The target is a MalT-like TPR region domain-containing protein from Streptomyces antimycoticus, possibly just one domain of it.

Target sequence: MRRLTGDYAGASELAEQSLKLFRTLGNRHSEAKALQDLGRVQTELRTFTAATDLLARSRALFAEVGDTQGKRKH

The site is mostly helical, with charged and polar residues such as Glu13, Gln17, Lys20, Arg23, Asp53 and Arg57 alongside the nonpolar Leu19, Ala50 and Leu54. The binder is an antibody Fv, numbered sequentially along each chain.

Starting design: VH: QVQLVQSGAEVKKPGSSVKVSCKASGYDIFHHSVHWVRQAPGQGLEWIGYIFLVIGLLEYNQKFKDKATITADESTNTAYMELSSLRSEDTAVYYCARLTMFRAYWGQGTLVTVSS VL: DIQMTQSPSTLSASVGDRVTITCSASSSVYDVHWYQQKPGKAPKLLIYTSSNLQSGVPARFSGSGSGTEFTLTISSLQPDDFATYYCHQDDSYPDTFGQGTKVEVK

A model of the two together, with the target as the first chain:
């Protein structure tokens, strides 16, 4: 198996596939984690505008999932 | 430094096939997707499919499933698309591209003309 | 398949005009990307993930929108901006592009 360390652009494309998968499955918690992972990879690639956007989207989605879970836990 | 260089223009008769090559430089196609997109004369862009070798993904637009065959040769860092049973409506510029959420790198395009 | 419909199909404008192009998706998408294409050339990415400016793209270009409605705006059209523009979604296979908006000299 080839190593992916040191090739952040390749790691980014792998993380994009994970994000797409979780979006297709409707798994919003895993989607939020995938957005966070993508944001961290973009930080390593020094694309800080993209990273900031992805991390903000992740935070918003985590909050949305937590709100839904909170309403159900009465 | 990332570059995709495609094979030259082709003139083909109906019923024949054509294989377009796309040689990547500046990166390793094993770790990155290669997409194929066509543009008929005066028309818009139409996605054909893609290959992503490291995870063994090969996806086609259903419209082209029986028309196009996408392959790649890691040893020559080259992707290929073969079009079969060519018809006049297959006349288009065919692009290979690396398309991600953050970047796009396009080949120069290959004009395939199908005429009797 | 998610259809991407651009409006207008053709737009006549003068240098200095504010240009707005819209892209409507047939169902909700997470993001669109915007490309510029000049005759005989491959498309060039301008805006990725709806609102992020690609490196080297002039600041007069901006993108916005979410869900089914997205816009590309050129705040002050320059001579180099006469081209055809495409929106693109890559959330759901097959990838789909809008039909294009040709921005031409008035």
């Amino acid at each position: 198996m080839r190593r992916l360390t040191g090739d952040y652009a390749g790691a980014s494309e792998l993380a994009e596939q994970s994000l797409k998968l979780f979006r297709t499955l409707g798994n919003r918690h895993s989607e939020a984690k995938a957005l966070q992972d993508l944001g961290r990879v973009q930080t390593e690639l020094r694309t800080f505008t993209a990273a900031t956007d992805l991390l903000a989207r992740s935070r918003a989605l985590f909050a949305e999932v937590g709100d839904t879970q909170g309403k159900r836990k009465h | 430094q990332v570059q995709l260089v495609q094979s030259g223009a082709e003139v083909k008769k109906p019923g024949s096939s054509v294989k377009v090559s796309c040689k990547a430089s500046g990166y390793d196609i094993f770790h990155h997707s290669v997409h194929w997109v066509r543009q008929a004369p005066g028309q818009g862009l139409e996605w054909i499919g893609y290959i992503f070798l490291v995870i063994g993904l090969l996806e086609y637009n259903q419209k082209f499933k029986d028309k196009a065959t996408i392959t790649a040769d890691e040893s020559t860092n080259t992707a290929y698309m073969e079009l079969s049973s060519l018809r006049s409506e297959d006349t288009a510029v065919y692009y290979c591209a690396r398309l991600t959420m953050f970047r796009a790198y396009w080949g120069q395009g290959t004009l395939v003309t199908v005429s009797s | 398949d998610i259809q991407m419909t651009q409006s207008p199909s053709t737009l006549s404008a003068s240098v200095g005009d504010r240009v707005t192009i819209t892209c409507s998706a047939s169902s909700s998408v997470y993001d669109v990307h915007w490309y510029q294409q000049k005759p005989g050339k491959a498309p060039k990415l301008l805006i990725y993930t709806s609102s992020n400016l690609q490196s080297g793209v002039p600041a007069r270009f901006s993108g916005s929108g979410s869900g089914t409605e997205f816009t590309l705006t050129i705040s002050s059209l320059q001579p180099d901006d006469f081209a055809t523009y495409y929106c693109h979604q890559d959330d759901s296979y097959p990838d789909t592009f809008g039909q294009g908006t040709k921005v031409e000299v008035k």

All structures and binding effects here are inferred by computation rather than observed. Each mutant is built on and compared with the incumbent, the best design so far.

## Mutant 1

Heavy-chain Phe102→Tyr + light-chain Tyr30→Phe is predicted to be very harmful, leaving no reliable binding orientation. In the incumbent, Phe102 of CDR-H3 nestles against target Glu16, Leu38, Gln42, Ala50 and Leu54, while Tyr30 of CDR-L1 rests on target Arg23. A hydroxyl may be unwelcome in the partly nonpolar patch, though either edit could be responsible.

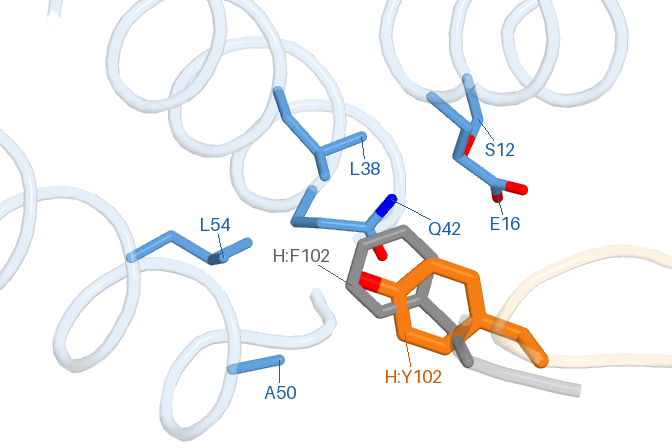
Heavy-chain Phe102→Tyr near target Leu38, Gln42 and Leu54, with the old side chain gray, the new orange and target residues blue. These views use one predicted model apiece and draw its polar contacts as dashes; the text goes by what most predictions agree on, which may be fewer bonds.

## Mutant 2

With light-chain Thr49→Leu, the modelled interface improves, and this mutant becomes the incumbent. The CDR-L2 threonine makes a backbone hydrogen bond to target Arg57, whereas leucine only grazes target Asp53, Leu54 and Arg57. A nonpolar group may suit the vicinity of Leu54, but these contacts do not explain the gain.

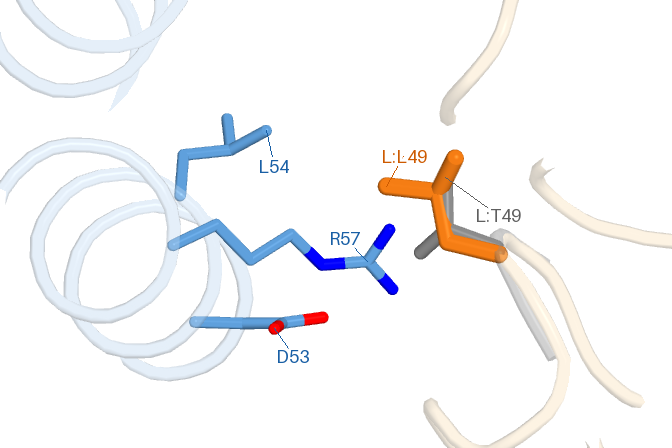
Light-chain Thr49→Leu beside target Asp53, Leu54 and Arg57.

## Mutant 3

Heavy-chain Phe52→Tyr + light-chain Asp95→Trp is predicted to be helpful, and both edits are carried forward. In CDR-H2, tyrosine keeps the packing on target Glu13 and Gln17 and trades packing on target Leu14 for a hydrogen bond to its backbone. Position 95 of CDR-L3 skims target Lys20 before and after. That lysine gains heavy-chain Met101 packing and a light-chain Asp90 salt bridge, while heavy-chain Arg98 loses its bridge to Glu13. Neither edit can be credited alone.

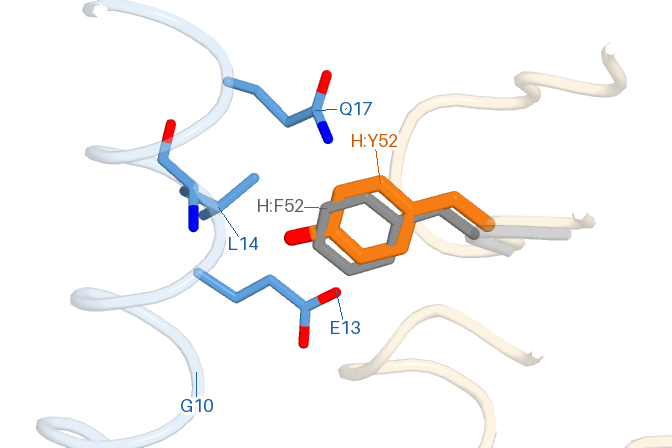
Heavy-chain Phe52→Tyr beside target Glu13, Leu14 and Gln17.

## Mutant 4

The modelled interface deteriorates sharply with light-chain Tyr30→Asp + Asp31→His. Asp30 forms salt bridges with target Arg23 and Arg57 but approaches the like-charged target Glu31. His31 gives up the original bridge to Arg57, and the new contacts with target Lys20 vanish. The added bridges apparently cannot offset these costs.

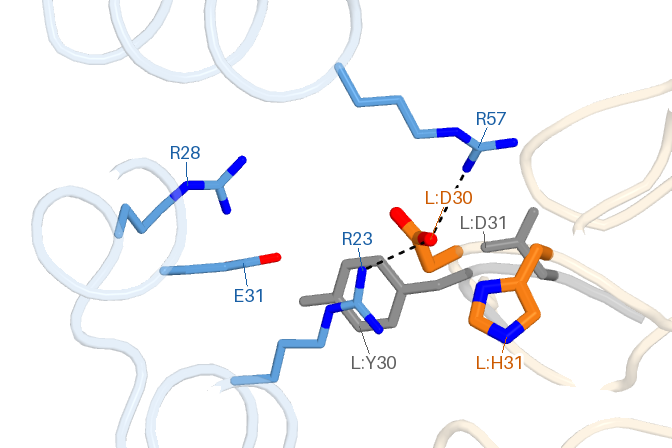
Light-chain Tyr30→Asp + Asp31→His near target Arg23, Glu31 and Arg57.

## Mutant 5

Heavy-chain His32→Lys + Arg103→Asn is predicted to be harmless but no better, so the incumbent stays. In CDR-H1, lysine still touches target Ala9 and swaps a hydrogen bond to target Glu13 for one to the backbone of target Gly6. Position 103 of CDR-H3 loses its faint touch on target Thr47. Heavy-chain Arg98 regains its bridge to Glu13, perhaps compensating.

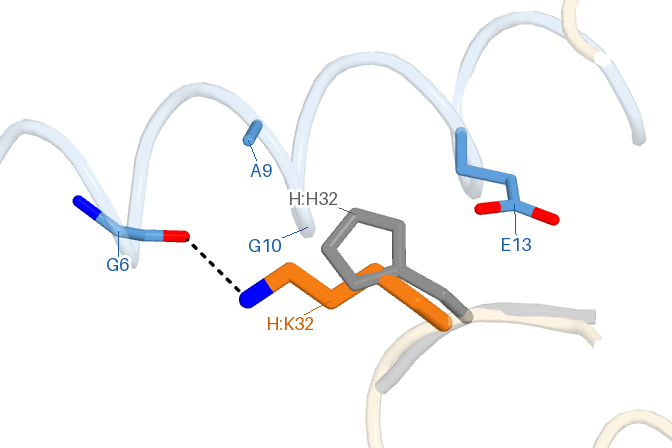
Heavy-chain His32→Lys near target Gly6, Ala9 and Glu13.

## Mutant 6

Heavy-chain His31→Asn leaves the modelled interface about as good as before and is not kept. The CDR-H1 histidine brushes target Gly10 and Glu13, while asparagine leans on target Leu4 in a loop. That contact seems to add little.

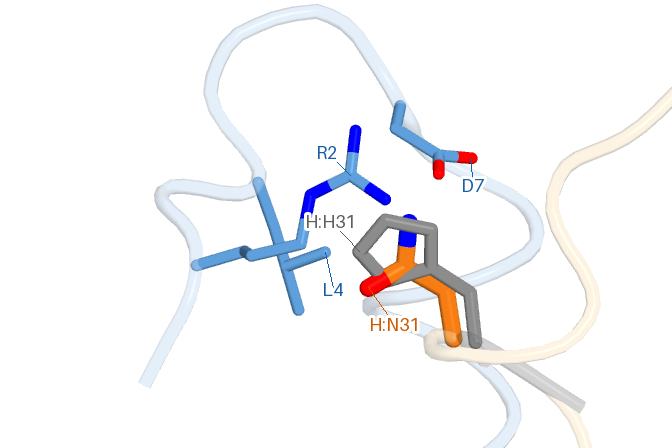
Heavy-chain His31→Asn near target Arg2, Leu4 and Asp7.

## Mutant 7

Light-chain Leu49→Asp is predicted to do great harm. In the current incumbent, Leu49 makes a backbone hydrogen bond to target Arg57. Aspartate loses it and brings a negative charge close to target Asp53, so repulsion is the likely cause.

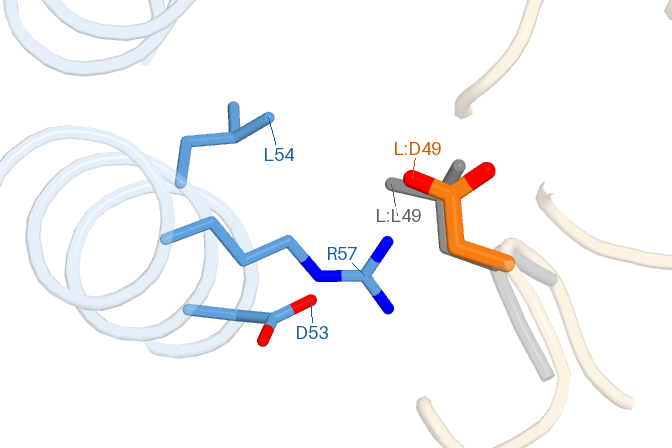
Light-chain Leu49→Asp beside target Asp53, Leu54 and Arg57.

## Mutant 8

For heavy-chain Ile55→Val + Phe102→Arg, the modelled interface deteriorates severely, and no dependable complex emerges. Valine shortens a CDR-H2 side chain resting on target Gln17. Arginine would bring a charge toward target Leu38, Ala50 and Leu54, plausibly the costlier change.

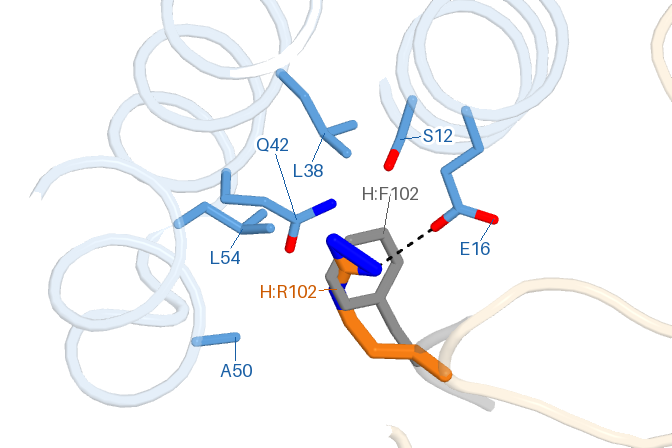
Heavy-chain Phe102→Arg near target Leu38, Ala50 and Leu54.

## Mutant 9

Heavy-chain Met101→Asn + light-chain Tyr30→Asp is predicted to be highly harmful, with the binder's placement left uncertain. Met101 of CDR-H3 lies along target Glu16, Leu19 and Lys20, a surface that short, polar asparagine would probably cover poorly. Losing the Tyr30 ring against target Arg23 may also matter.

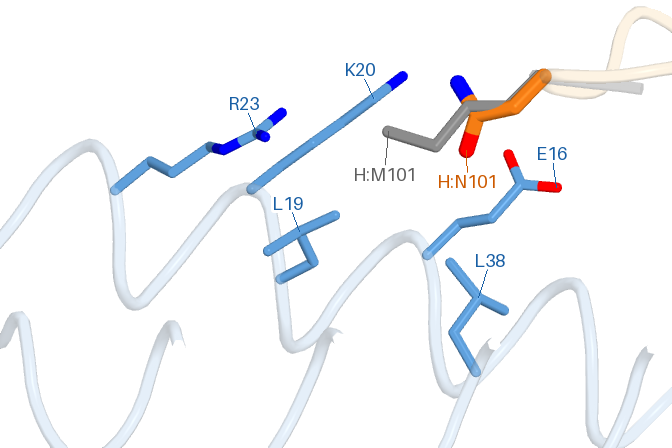
Heavy-chain Met101→Asn, laid onto the earlier design's pose, near target Glu16, Leu19 and Lys20.

## Mutant 10

Under heavy-chain Ser33→Asp + light-chain Leu49→Gly, the modelled interface deteriorates badly and has no convincing geometry. Ser33 of CDR-H1 hydrogen-bonds to target Glu13 through both backbone and side chain, and aspartate would probably repel that partner. Glycine also strips away the side chain near target Leu54.

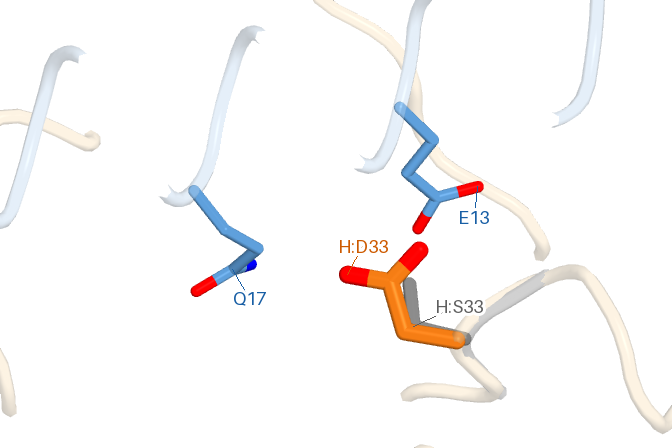
Heavy-chain Ser33→Asp, laid onto the earlier design's pose, near target Glu13 and Gln17.

## Mutant 11

A large deterioration of the modelled interface follows heavy-chain Tyr52→Gly + light-chain Asp31→Ala. Glycine loses the ring's packing on target Glu13 and Gln17 and the hydrogen bond to target Leu14. Alanine cannot form a salt bridge with target Arg57. Both losses probably contribute.

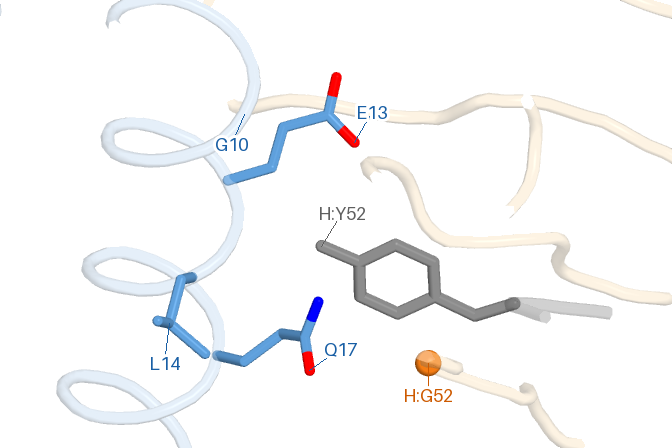
Heavy-chain Tyr52→Gly near target Glu13, Leu14 and Gln17.

## Mutant 12

Heavy-chain Ile55→Phe + Arg98→Glu is predicted to be strongly harmful. Phenylalanine extends the packing from target Gln17 to Leu14. In CDR-H3, however, an arginine that merely skirts target Ala9 becomes an acid near target Glu13, and heavy-chain Ser33 loses its hydrogen bonds there. Repulsion plausibly outweighs the extra packing.

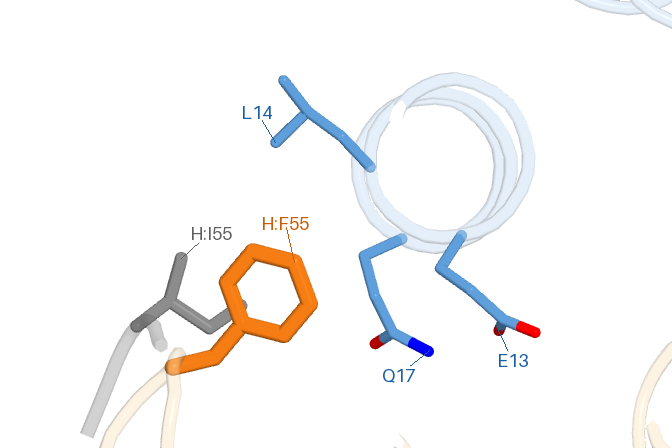
Heavy-chain Ile55→Phe beside target Glu13, Leu14 and Gln17.

## Mutant 13

The modelled interface deteriorates with heavy-chain Leu57→Trp + Phe102→Thr. In CDR-H2, tryptophan turns a glancing contact with target Gln17 into packing. Threonine only brushes target Glu16, Gln42 and Ala50, and may be too small and polar for this patch, even though light-chain Leu49 now reaches target Leu54.

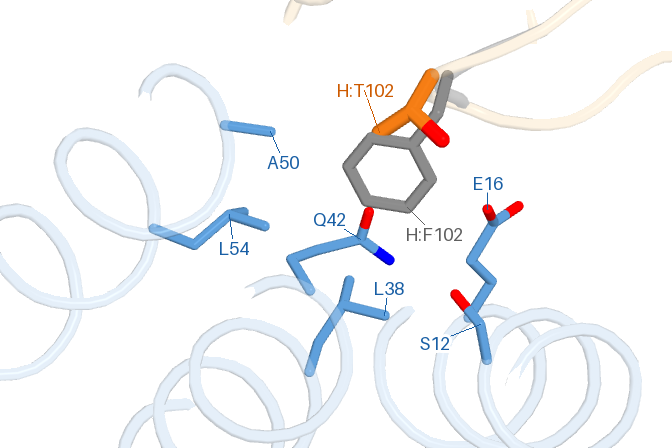
Heavy-chain Phe102→Thr near target Glu16, Gln42 and Ala50.

## Mutant 14

Heavy-chain His31→Thr + Thr100→Leu is predicted to be very harmful. Thr31 settles against target Arg3 and Leu4, and position 100 of CDR-H3 packs on target Glu13 before and after. The contacts offer no clear explanation, although leucine may crowd a carboxylate that prefers polar neighbours.

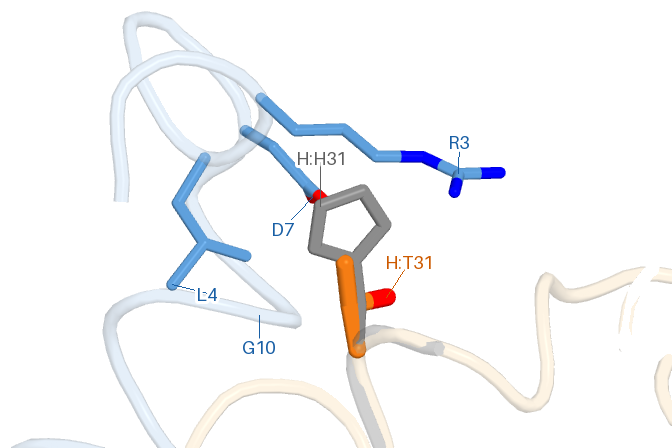
Heavy-chain His31→Thr near target Arg3, Leu4 and Asp7.

## Mutant 15

With heavy-chain Leu57→Lys + Phe102→Ile, the modelled interface improves, and both edits enter the incumbent. Lys57 has no stable target contact, and isoleucine packs only on target Gln42 and Ala50. Light-chain Tyr48 gains a hydrogen bond to the Ala50 backbone, while light-chain Leu49 and Asn52 pack on target Leu54 and Thr49, respectively. A smaller but still nonpolar residue at 102 may admit the light chain while retaining packing that threonine lacks, though its effect is not isolated.

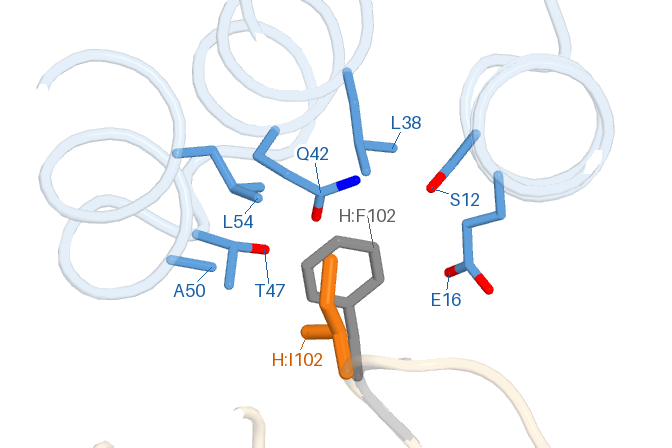
Heavy-chain Phe102→Ile near target Gln42, Ala50 and Leu54.

## Mutant 16

Light-chain Asp31→Lys + Asp90→Glu is predicted to be severely harmful, yielding no trustworthy arrangement. Asp31 pairs with target Arg57, which lysine would be expected to repel. Glutamate keeps the charge of CDR-L3 Asp90 but may be too long for its bridge to target Lys20.

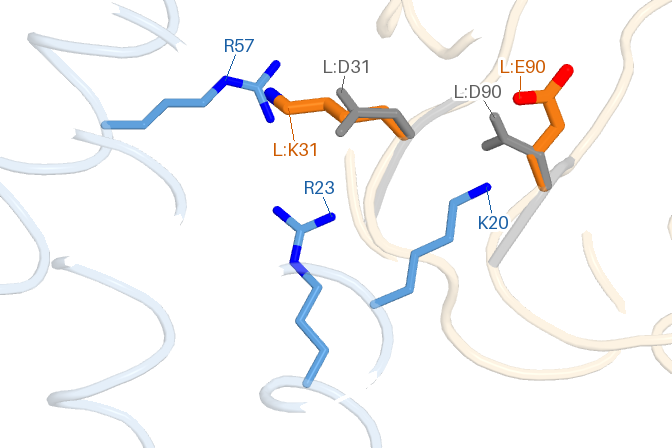
Light-chain Asp90→Glu + Asp31→Lys, laid onto the earlier design's pose, near target Lys20, Arg23 and Arg57.

## Mutant 17

Heavy-chain Arg103→Asn is predicted to be harmless, with no gain, and the incumbent stands. Arginine now hydrogen-bonds to target Thr47, and asparagine loses that contact. Elsewhere, heavy-chain Phe30 and Glu74 engage target Arg3, perhaps making up for it.

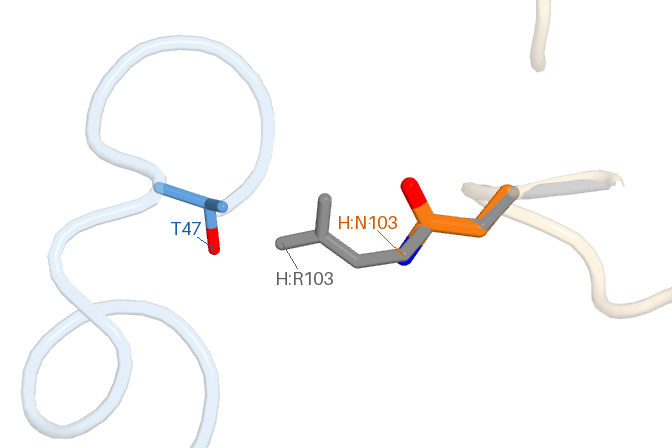
Heavy-chain Arg103→Asn near target Thr47.

## What the target wants

The best design is mutant 15, predicted to be far better than the start. It carries heavy-chain Phe52→Tyr + Leu57→Lys + Phe102→Ile and light-chain Thr49→Leu + Asp95→Trp.

Final design: VH: QVQLVQSGAEVKKPGSSVKVSCKASGYDIFHHSVHWVRQAPGQGLEWIGYIYLVIGKLEYNQKFKDKATITADESTNTAYMELSSLRSEDTAVYYCARLTMIRAYWGQGTLVTVSS VL: DIQMTQSPSTLSASVGDRVTITCSASSSVYDVHWYQQKPGKAPKLLIYLSSNLQSGVPARFSGSGSGTEFTLTISSLQPDDFATYYCHQDDSYPWTFGQGTKVEVK

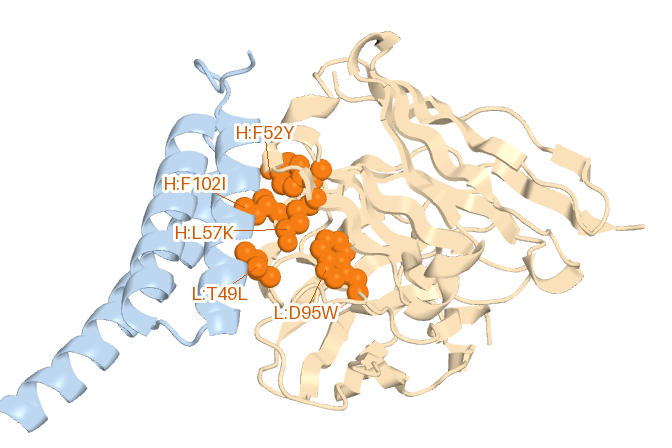
The final complex, with the target pale blue, the binder pale orange and side chains that differ from the start as orange spheres.

On the heavy chain, the predictions favor a small hydrogen-bond donor at 33 for target Glu13, tyrosine at 52 along target Glu13, Leu14 and Gln17, a long nonpolar side chain at 101 over target Leu19, and a compact nonpolar one at 102 against target Gln42 and Ala50. Positions 31 and 103 each tolerate asparagine.

On the light chain, they favor tyrosine at 30 against target Arg23, leucine at 49 beside target Leu54, and aspartates at 31 and 90 for target Arg57 and Lys20.

They disfavor acids near target Glu13, Glu31 or Asp53, a positive charge facing target Arg57, and polar side chains at heavy-chain 101 or 102. Most of these preferences are inferred from paired edits, with the most direct evidence at light-chain 49, where leucine is favored and aspartate is to be avoided.